Antibody design against N-acetyl-gamma-glutamyl-phosphate reductase

The target is N-acetyl-gamma-glutamyl-phosphate reductase from Gammaproteobacteria, possibly a single domain of it.

Target sequence (residues written without a prefix): MLNTLIVGASGYAGAELVTYVNRHPHMNITALTVSAQSNDAGKLISDLHPQLKGIVDLPLQPMSDISEFSPGVDVVFLATAHEVSHDLAPQFLEAGCVVFRPFRRVSC

Starting antibody Fv (heavy chain H: and light chain L:, each numbered sequentially): VH: DVKLVESGGGLVKPGGSLKLSCAASGFTFSDYDMSWVRQTPEKRLEWVAIIYVPRGRIYYSDSVKGRFTISRDNAKNTLYLQMSSLKSEDTAMYYCTRDQHGRGSNGYEYYWGQGTSVTVSS VL: DIQMTQSPASLSASVGETVTITCRASGNLNYRVAWYQQKQGKSPQLLVYNGISLADGVPSRFSGSGSGTQYSLKINSLQPEDFGSYYCQHLGGKSYTFGGGTKLEIK

A model of the two together, with the target as the first chain:
């Protein structure tokens, strides 16, 4: 099992990644994060996306420092986010994670 | 069924060494992070160490760092704890745990063995 | 490492009462909290994960809540089988600190 972090998880792209990782035979969702300033912090992903109720009922965790999350994480998905989120990729790579950005809906 | 069986505990003098084993069955051992946790005679729970998969990152509690070594043999489905420079404070029941670390809802499970007793006494 | 203070250390209560056990930490726990029940002579069993999520097969009279530095386990309408010890844990990634425990006894 690859321990997988989904960053920026509250939006549409985040919900699709949650569904993908949850179904994946070799991935496990470690945490779902949002920006420290998000109004969605502390909400369940399934409250925002009802199709996930009873499937993935995980809290959206505010992230201000990647070091809270990167230990034991193998894979990071950077969901659709502002350019500030793109600044996260080098930090996760330096922490030893494999980093993916959301597909443009044309890959796979 | 998930089963974790610890062994290798016993009575040892301060400064001595022991190696604990945890035999795992009922799951794909190489897929899971594994930990050691201990319970003192005062019934306090103390985390000891974790080994993450697949890269084998290892972390120790400050109380055992430099004295204990966690390792695993995936071919034998066995987790190990090499303990050295043992102190009276290390007296405890030692449990191995299958960490479902970060597993999503519906599958978030922690499995504990039954423990092996370690007594460090003169 | 985050310091975890669990309170109360012991608690006496009657069947049918509601009790609350609290963990306070020296830093933000960020929902990375688990709660365990341990009965005499048994290994600990998971009750709550991610601070607020009830583990599979755990009765709905148990609930977890909290945010930031403080998380609580609430047991509504105590049953005879609920007496035992309870522990919180921070799942910090590099450390996995437990609270000191709470012994829940019948009054």

Every structure and outcome here is a computed prediction, and none has been checked by experiment.

The first candidate combines H:Tyr52Phe, H:His101Leu and L:Tyr31Arg, and is predicted to weaken binding greatly. In the starting design, H:Tyr52 rests on Gly72, the H:His101 backbone hydrogen-bonds to Asn28, and L:Tyr31 lies against Gly42 and Pro62. Glycine and proline offer surfaces suited to a flat ring, which arginine may cover poorly. The variant has no reliable placement on the target, so the cause stays uncertain.

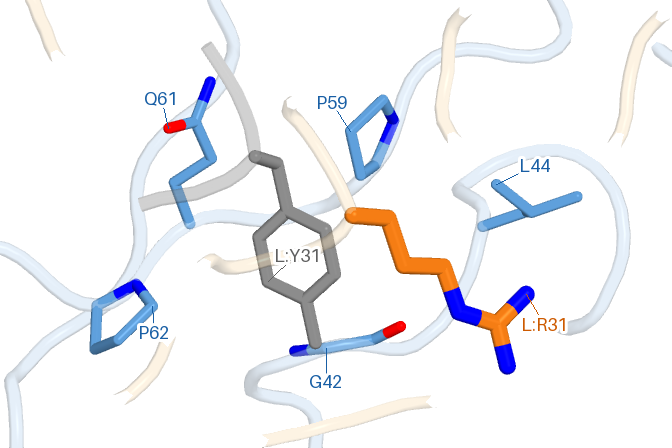
L:Tyr31Arg near Gly42 and Pro62, with the old side chain in gray, the new one in orange and target residues in blue. Each close-up shows one of several predicted models, with close polar atoms joined by dashes; some don't hold up in repeat predictions, and the text doesn't count them.

With H:Tyr52Gln and H:Gly102Asp, predicted affinity is much lower. Glutamine removes the ring over Gly72, while aspartate adds charge where the CDR-H3 backbone bonds to Asn28. Either could matter, but no dependable pose emerges to tell them apart.

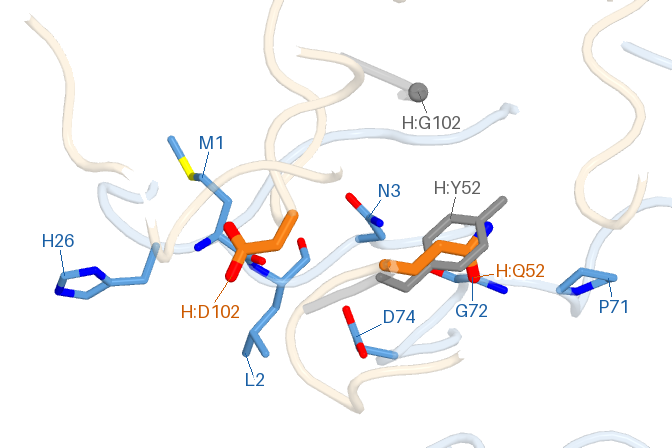
H:Tyr52Gln and H:Gly102Asp overlaid on the earlier pose, with Asn3, Pro71 and Gly72.

Next, H:Asp33Glu with H:Gly104Met underperforms the starting design in silico. Glutamate keeps the hydrogen bond to Asn3, and methionine keeps the backbone pairing with Ile29 in a target strand. The contacts do not explain the loss.

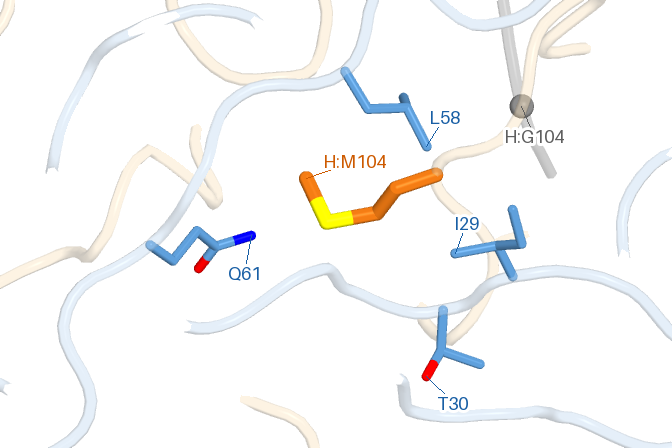
H:Gly104Met near Ile29 and Thr30, with the old binder overlaid on the new pose.

Pairing H:Gly102His with H:Ser105Val gives a candidate that scores far below the starting design. H:Gly102 bonded to Asn28 through its backbone, and H:Ser105 to the backbone of Ile55. Valine lacks the hydroxyl for the latter bond, though without a trustworthy pose neither change can be blamed alone.

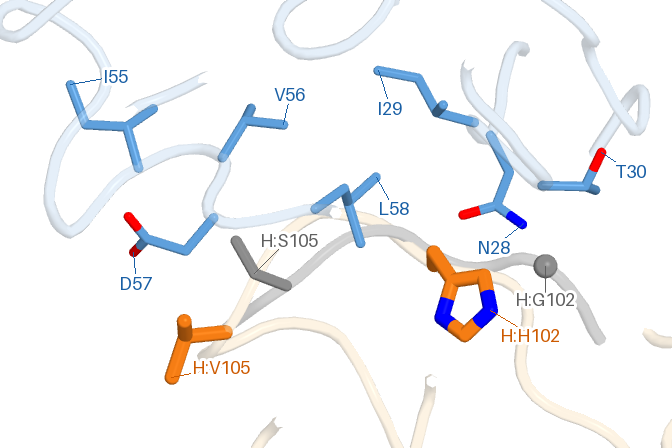
H:Ser105Val and H:Gly102His with Asn28, Ile29 and Ile55.

H:Asp31Trp, H:Ser105His and H:Asn106Met together are predicted to weaken binding. H:Asp31 only grazed Met1, and H:Asn106 only grazed Gly54, so H:Ser105 gives up the clearest contact, its bond to Ile55. The larger side chains may be hard to accommodate, but their placement is uncertain.

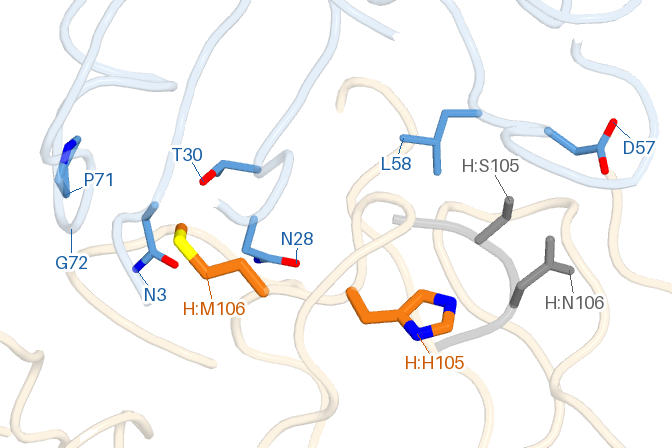
H:Asn106Met and H:Ser105His overlaid on the earlier pose, with Asn28, Asp57 and Leu58.

For H:His101Phe with H:Ser105Asn, predicted affinity is essentially unchanged, and neither change is kept. Phenylalanine makes no lasting contact where histidine bonded to Asn28, and asparagine merely brushes Asn22 where serine bonded to Ile55. Those original hydrogen bonds therefore seem dispensable in this setting.

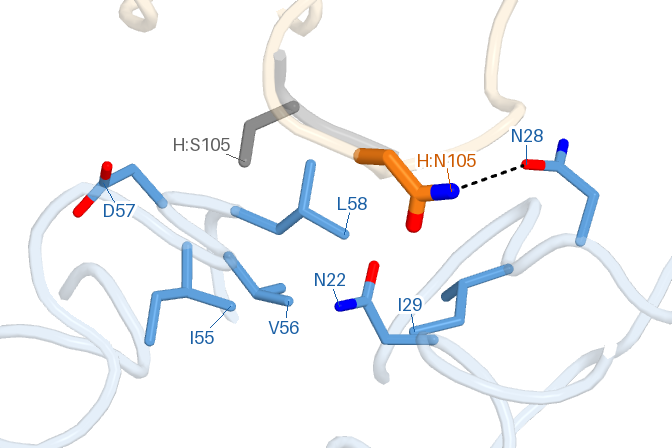
H:Ser105Asn with Asn22 and Ile55.

A candidate carrying H:Arg55Tyr, H:Tyr59Asn and L:Tyr31Arg underperforms badly in silico. It removes the arginine that bonds to the Gly96 backbone, the ring on Pro71, and the ring on Gly42 and Pro62. Disturbing both chains' footholds at once may be why no clear pose forms.

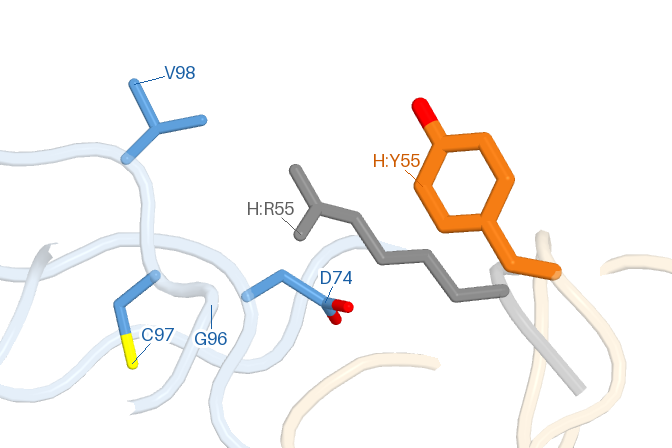
H:Arg55Tyr overlaid on the earlier pose, near Asp74 and Gly96.

H:His101Arg with L:Ser53Leu is predicted to strengthen binding, and becomes the best design so far. Arginine trades the backbone bond to Asn28 for light contact with Asn3 and Asn28. In CDR-L2, where serine hardly reached Asp57, leucine settles against Leu44 and Leu58. Burying these hydrophobic side chains is a plausible source of the gain, although the two changes are not tested separately.

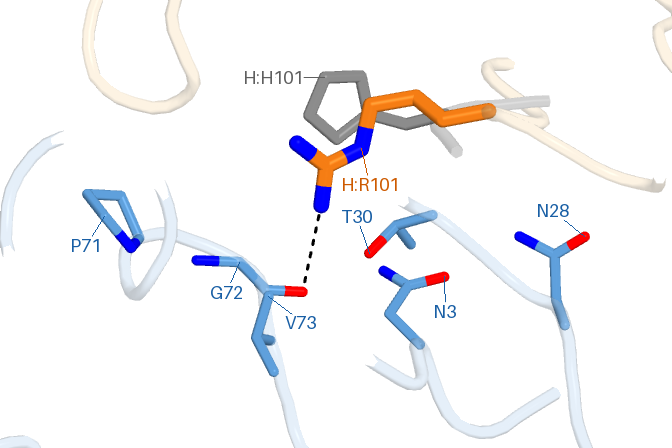
H:His101Arg with Asn3, Asn28 and Thr30.

Adding H:Val53Pro, H:Tyr59Asn and L:Tyr31Phe to that design makes predicted affinity much lower. H:Val53 lay loosely by Met1 and Asp74, H:Tyr59 skimmed Pro71, and L:Tyr31 rested on Gly42 and Gln61. Proline could distort CDR-H2, and phenylalanine loses a hydroxyl beside a polar residue, but the pose is too uncertain to confirm either idea.

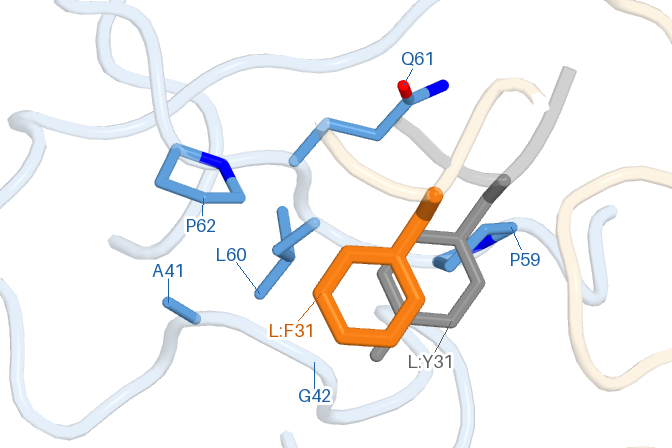
L:Tyr31Phe with Gly42, Gln61 and Pro62.

The combination of H:Arg57Asn, L:Tyr31Gly and L:Gly93Tyr scores far below the best design so far. Asparagine is probably too short to replace arginine's bond to the Val73 backbone. Glycine strips away the ring on Gly42 and Gln61, and tyrosine adds bulk at a faint contact with Pro71. No reliable complex is predicted.

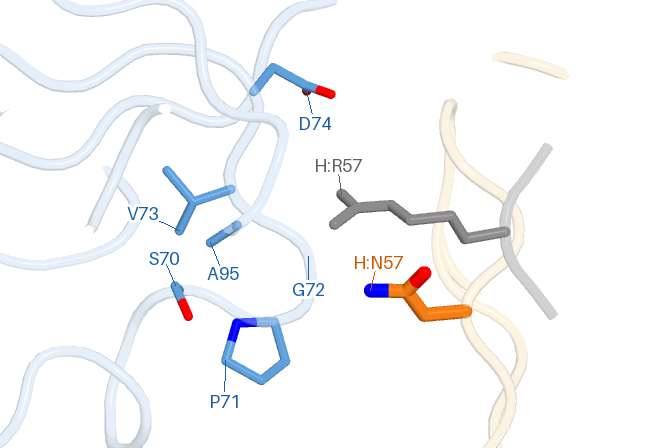
H:Arg57Asn with Pro71, Val73 and Ala95.

H:Asp31Met, H:Arg101Asn and L:Ile52Tyr are predicted to weaken binding sharply. The replaced residues made only glancing contacts: H:Asp31 with Met1, H:Arg101 with Asn3 and Asn28, and L:Ile52 with Leu44 and Pro59. These leave unexplained why the variant finds no dependable pose.

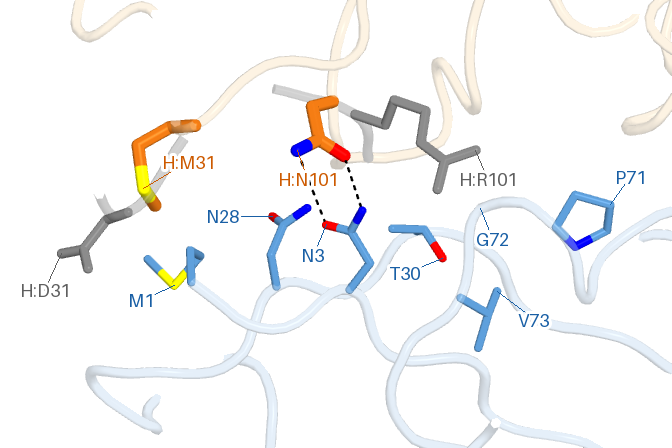
H:Arg101Asn and H:Asp31Met with Met1, Asn3 and Asn28.

Predicted affinity is lower with H:Tyr52Arg and H:Ser105Thr. Arginine only skims Gly72, where tyrosine sat firmly. Threonine brushes Asn22 and Ile55, where serine now had no stable contact, and H:Asn106 gains packing and a hydrogen bond with Asp57. The lost ring contact may outweigh these additions.

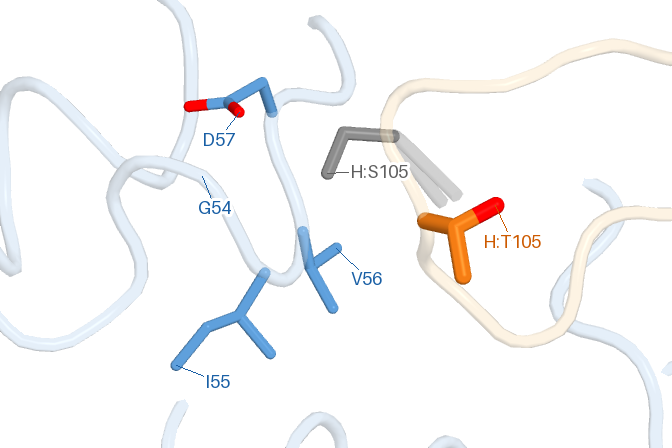
H:Ser105Thr with Gly54, Ile55 and Asp57.

With H:Val53Ser and L:Asn30Ser, the candidate greatly outperforms the best design so far in silico and takes its place. H:Ser53 exchanges loose contact with Met1 and Asp74 for a backbone hydrogen bond to Asn3. L:Ser30 keeps the backbone bond to Gln61 and the contact with Phe69, but gives up a bond to Glu68 to lie against Pro62 and bond to its backbone. L:Arg32 also comes to rest on Phe69. The smaller side chains may let both loops sit closer to the target's strands.

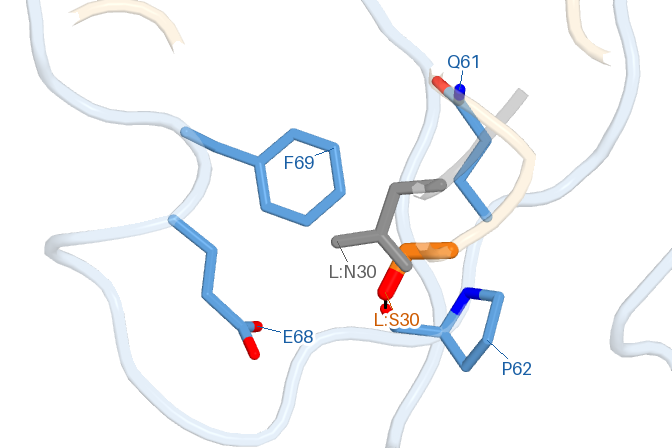
L:Asn30Ser with Gln61, Pro62, Glu68 and Phe69.

Introducing L:Ser30Thr, L:Gly92Ser and L:Gly93Lys is predicted to weaken binding substantially. Threonine still meets Gln61, Pro62 and Phe69 but, like the earlier asparagine, bonds to Glu68 instead of the Pro62 backbone, hinting that the Pro62 bond is the more useful. L:Ser92 stays marginal near Ser67 and Glu68, L:Lys93 presses on Ser67 and Pro71, and CDR-H3 gains contacts with Met1, Asn3 and Thr30. Added contacts need not mean a better fit.

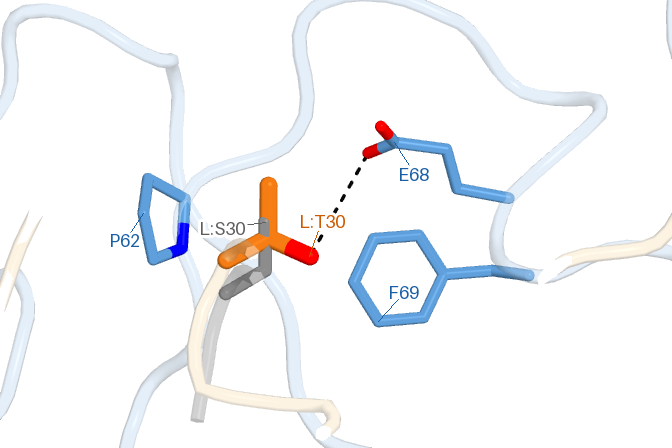
L:Ser30Thr with Pro62, Glu68 and Phe69.

H:Tyr52Lys plus H:Ser53His scores far below the best design so far. Tyrosine covered both Pro71 and Gly72, whereas lysine reaches only Gly72. Histidine keeps the backbone bond to Asn3 and adds packing on Met1, and the L:Gly93 backbone bonds to Glu68. Losing the ring against proline is a likely cost.

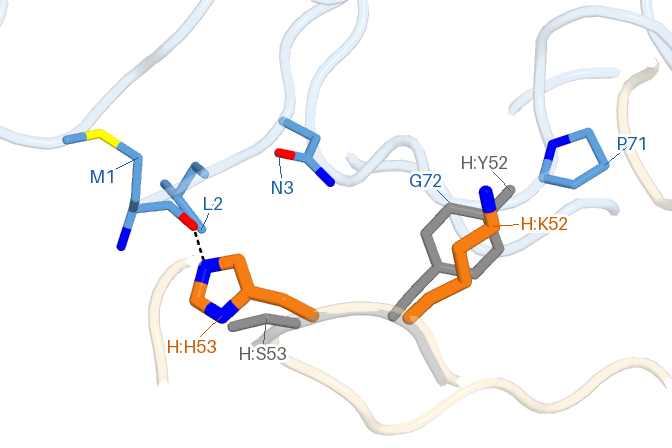
H:Ser53His and H:Tyr52Lys with Met1, Asn3, Pro71 and Gly72.

For H:Arg55Asp, H:Arg103Lys and L:Arg32Tyr, predicted affinity is far lower. H:Arg55 bonded to the backbones of Val73 and Gly96 and formed a salt bridge with Asp74. Aspartate loses these and puts negative charge beside Asp74, so repulsion is a likely culprit. H:Lys103 remains peripheral near Asn28. L:Tyr32 extends its contact from Phe69 to Gln61 and Glu68, but L:Ser30 loses its packing on Pro62, and gains elsewhere do not compensate.

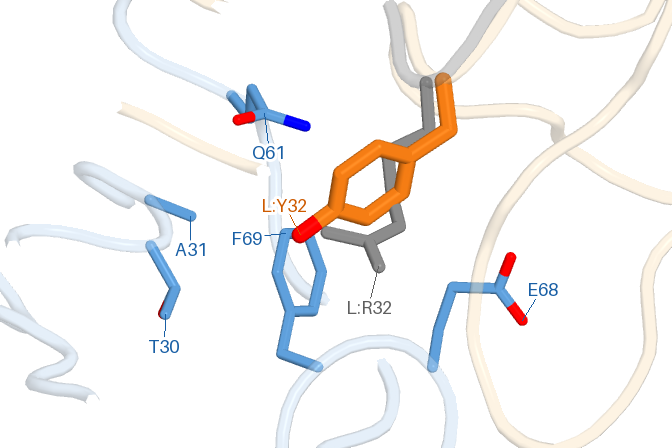
L:Arg32Tyr with Gln61, Glu68 and Phe69.

The candidate with H:Tyr52His, H:Arg55His and H:Asn106Lys underperforms in silico. H:His52 keeps Gly72 but loses Pro71. H:His55 touches and hydrogen-bonds to Asp74, without arginine's salt bridge or its bonds to the Val73 and Gly96 backbones. Neither residue at H:106 holds a lasting contact, which points toward the shorter reach of the histidines.

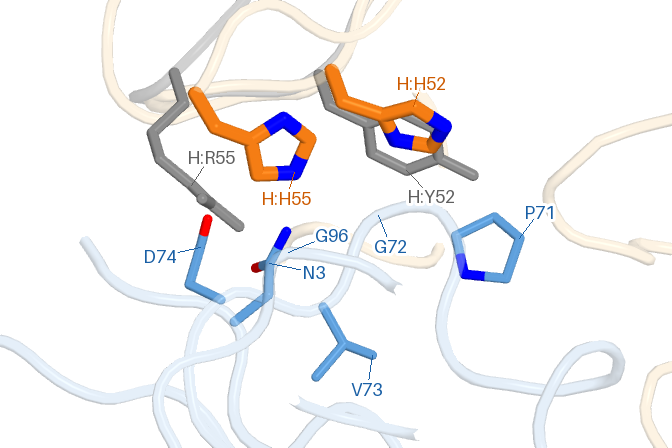
H:Arg55His and H:Tyr52His with Pro71, Gly72, Asp74 and Gly96.

H:Asp33Thr, H:Pro54Val and H:Gly102Arg are predicted to strengthen binding, and all three are kept. The binder shifts on the target. H:Thr33 gives up aspartate's faint contact with Asn3, and H:Val54 lies on Gly72, Val73 and Asp74, whereas proline touched Leu2. H:Arg102 bonds to Asn22 and rests along Leu58, where glycine only grazed Asn28 and Ile29, so this position can accept a large residue. H:Arg55 loses its salt bridge but gains bonds to the Ser70 and Ala95 backbones and packing on Gly96, while L:Lys94 leaves Pro71. The gain may come from the new seating as a whole.

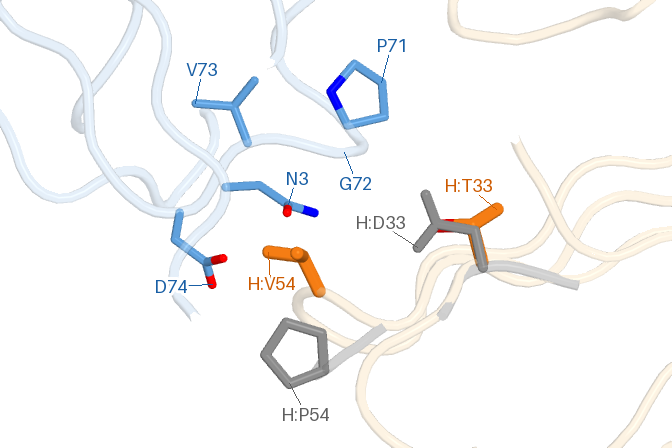
H:Pro54Val and H:Asp33Thr with Asn3, Gly72, Val73 and Asp74, the old binder overlaid on the new pose.

This is the best design overall, with a confidently modelled interface and predicted affinity far higher than at the start. It carries H:Asp33Thr, H:Val53Ser, H:Pro54Val, H:His101Arg, H:Gly102Arg, L:Asn30Ser and L:Ser53Leu.

Final sequence: VH: DVKLVESGGGLVKPGGSLKLSCAASGFTFSDYTMSWVRQTPEKRLEWVAIIYSVRGRIYYSDSVKGRFTISRDNAKNTLYLQMSSLKSEDTAMYYCTRDQRRRGSNGYEYYWGQGTSVTVSS VL: DIQMTQSPASLSASVGETVTITCRASGNLSYRVAWYQQKQGKSPQLLVYNGILLADGVPSRFSGSGSGTQYSLKINSLQPEDFGSYYCQHLGGKSYTFGGGTKLEIK

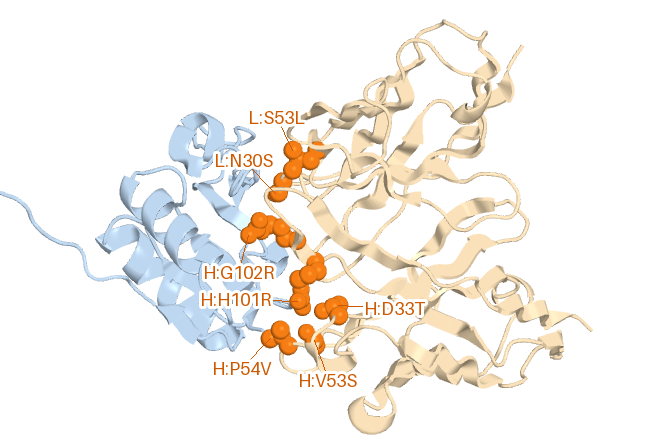
The whole final complex, with the target in pale blue, the binder in pale orange and side chains that differ from the start as orange spheres.

On this target, the predictions favor aromatic rings over proline and glycine: H:Tyr52 and H:Tyr59 at the Pro71–Gly72 loop, and L:Tyr31 on Gly42 and Pro62. They favor long hydrogen-bond donors for exposed backbone, with H:Arg55 reaching Ser70, Val73, Ala95 and Gly96, H:Arg57 reaching Ala95, and a compact hydrophobic H:Val54 alongside. In CDR-H3, arginines at H:101 and H:102 suit Asn28, Asn22 and Leu58, while the small polar H:Ser105 and H:Asn106 meet Asp57. In the light chain, serine at L:30 fits against Pro62, L:Asn50 meets Pro59 and Gln61, and L:Arg32, L:His90 and L:Gly93 gather around Glu68 and Phe69. H:Ser53 and L:Leu53 arrive with predicted gains but are not among the main final contacts.

The predictions disfavor negative charge beside Asp74, enlarging L:Ser30, and replacing those tyrosines or the CDR-H2 arginines, even with similar residues. Because every candidate combines changes, these preferences are inferences from patterns, and no single change has its effect isolated.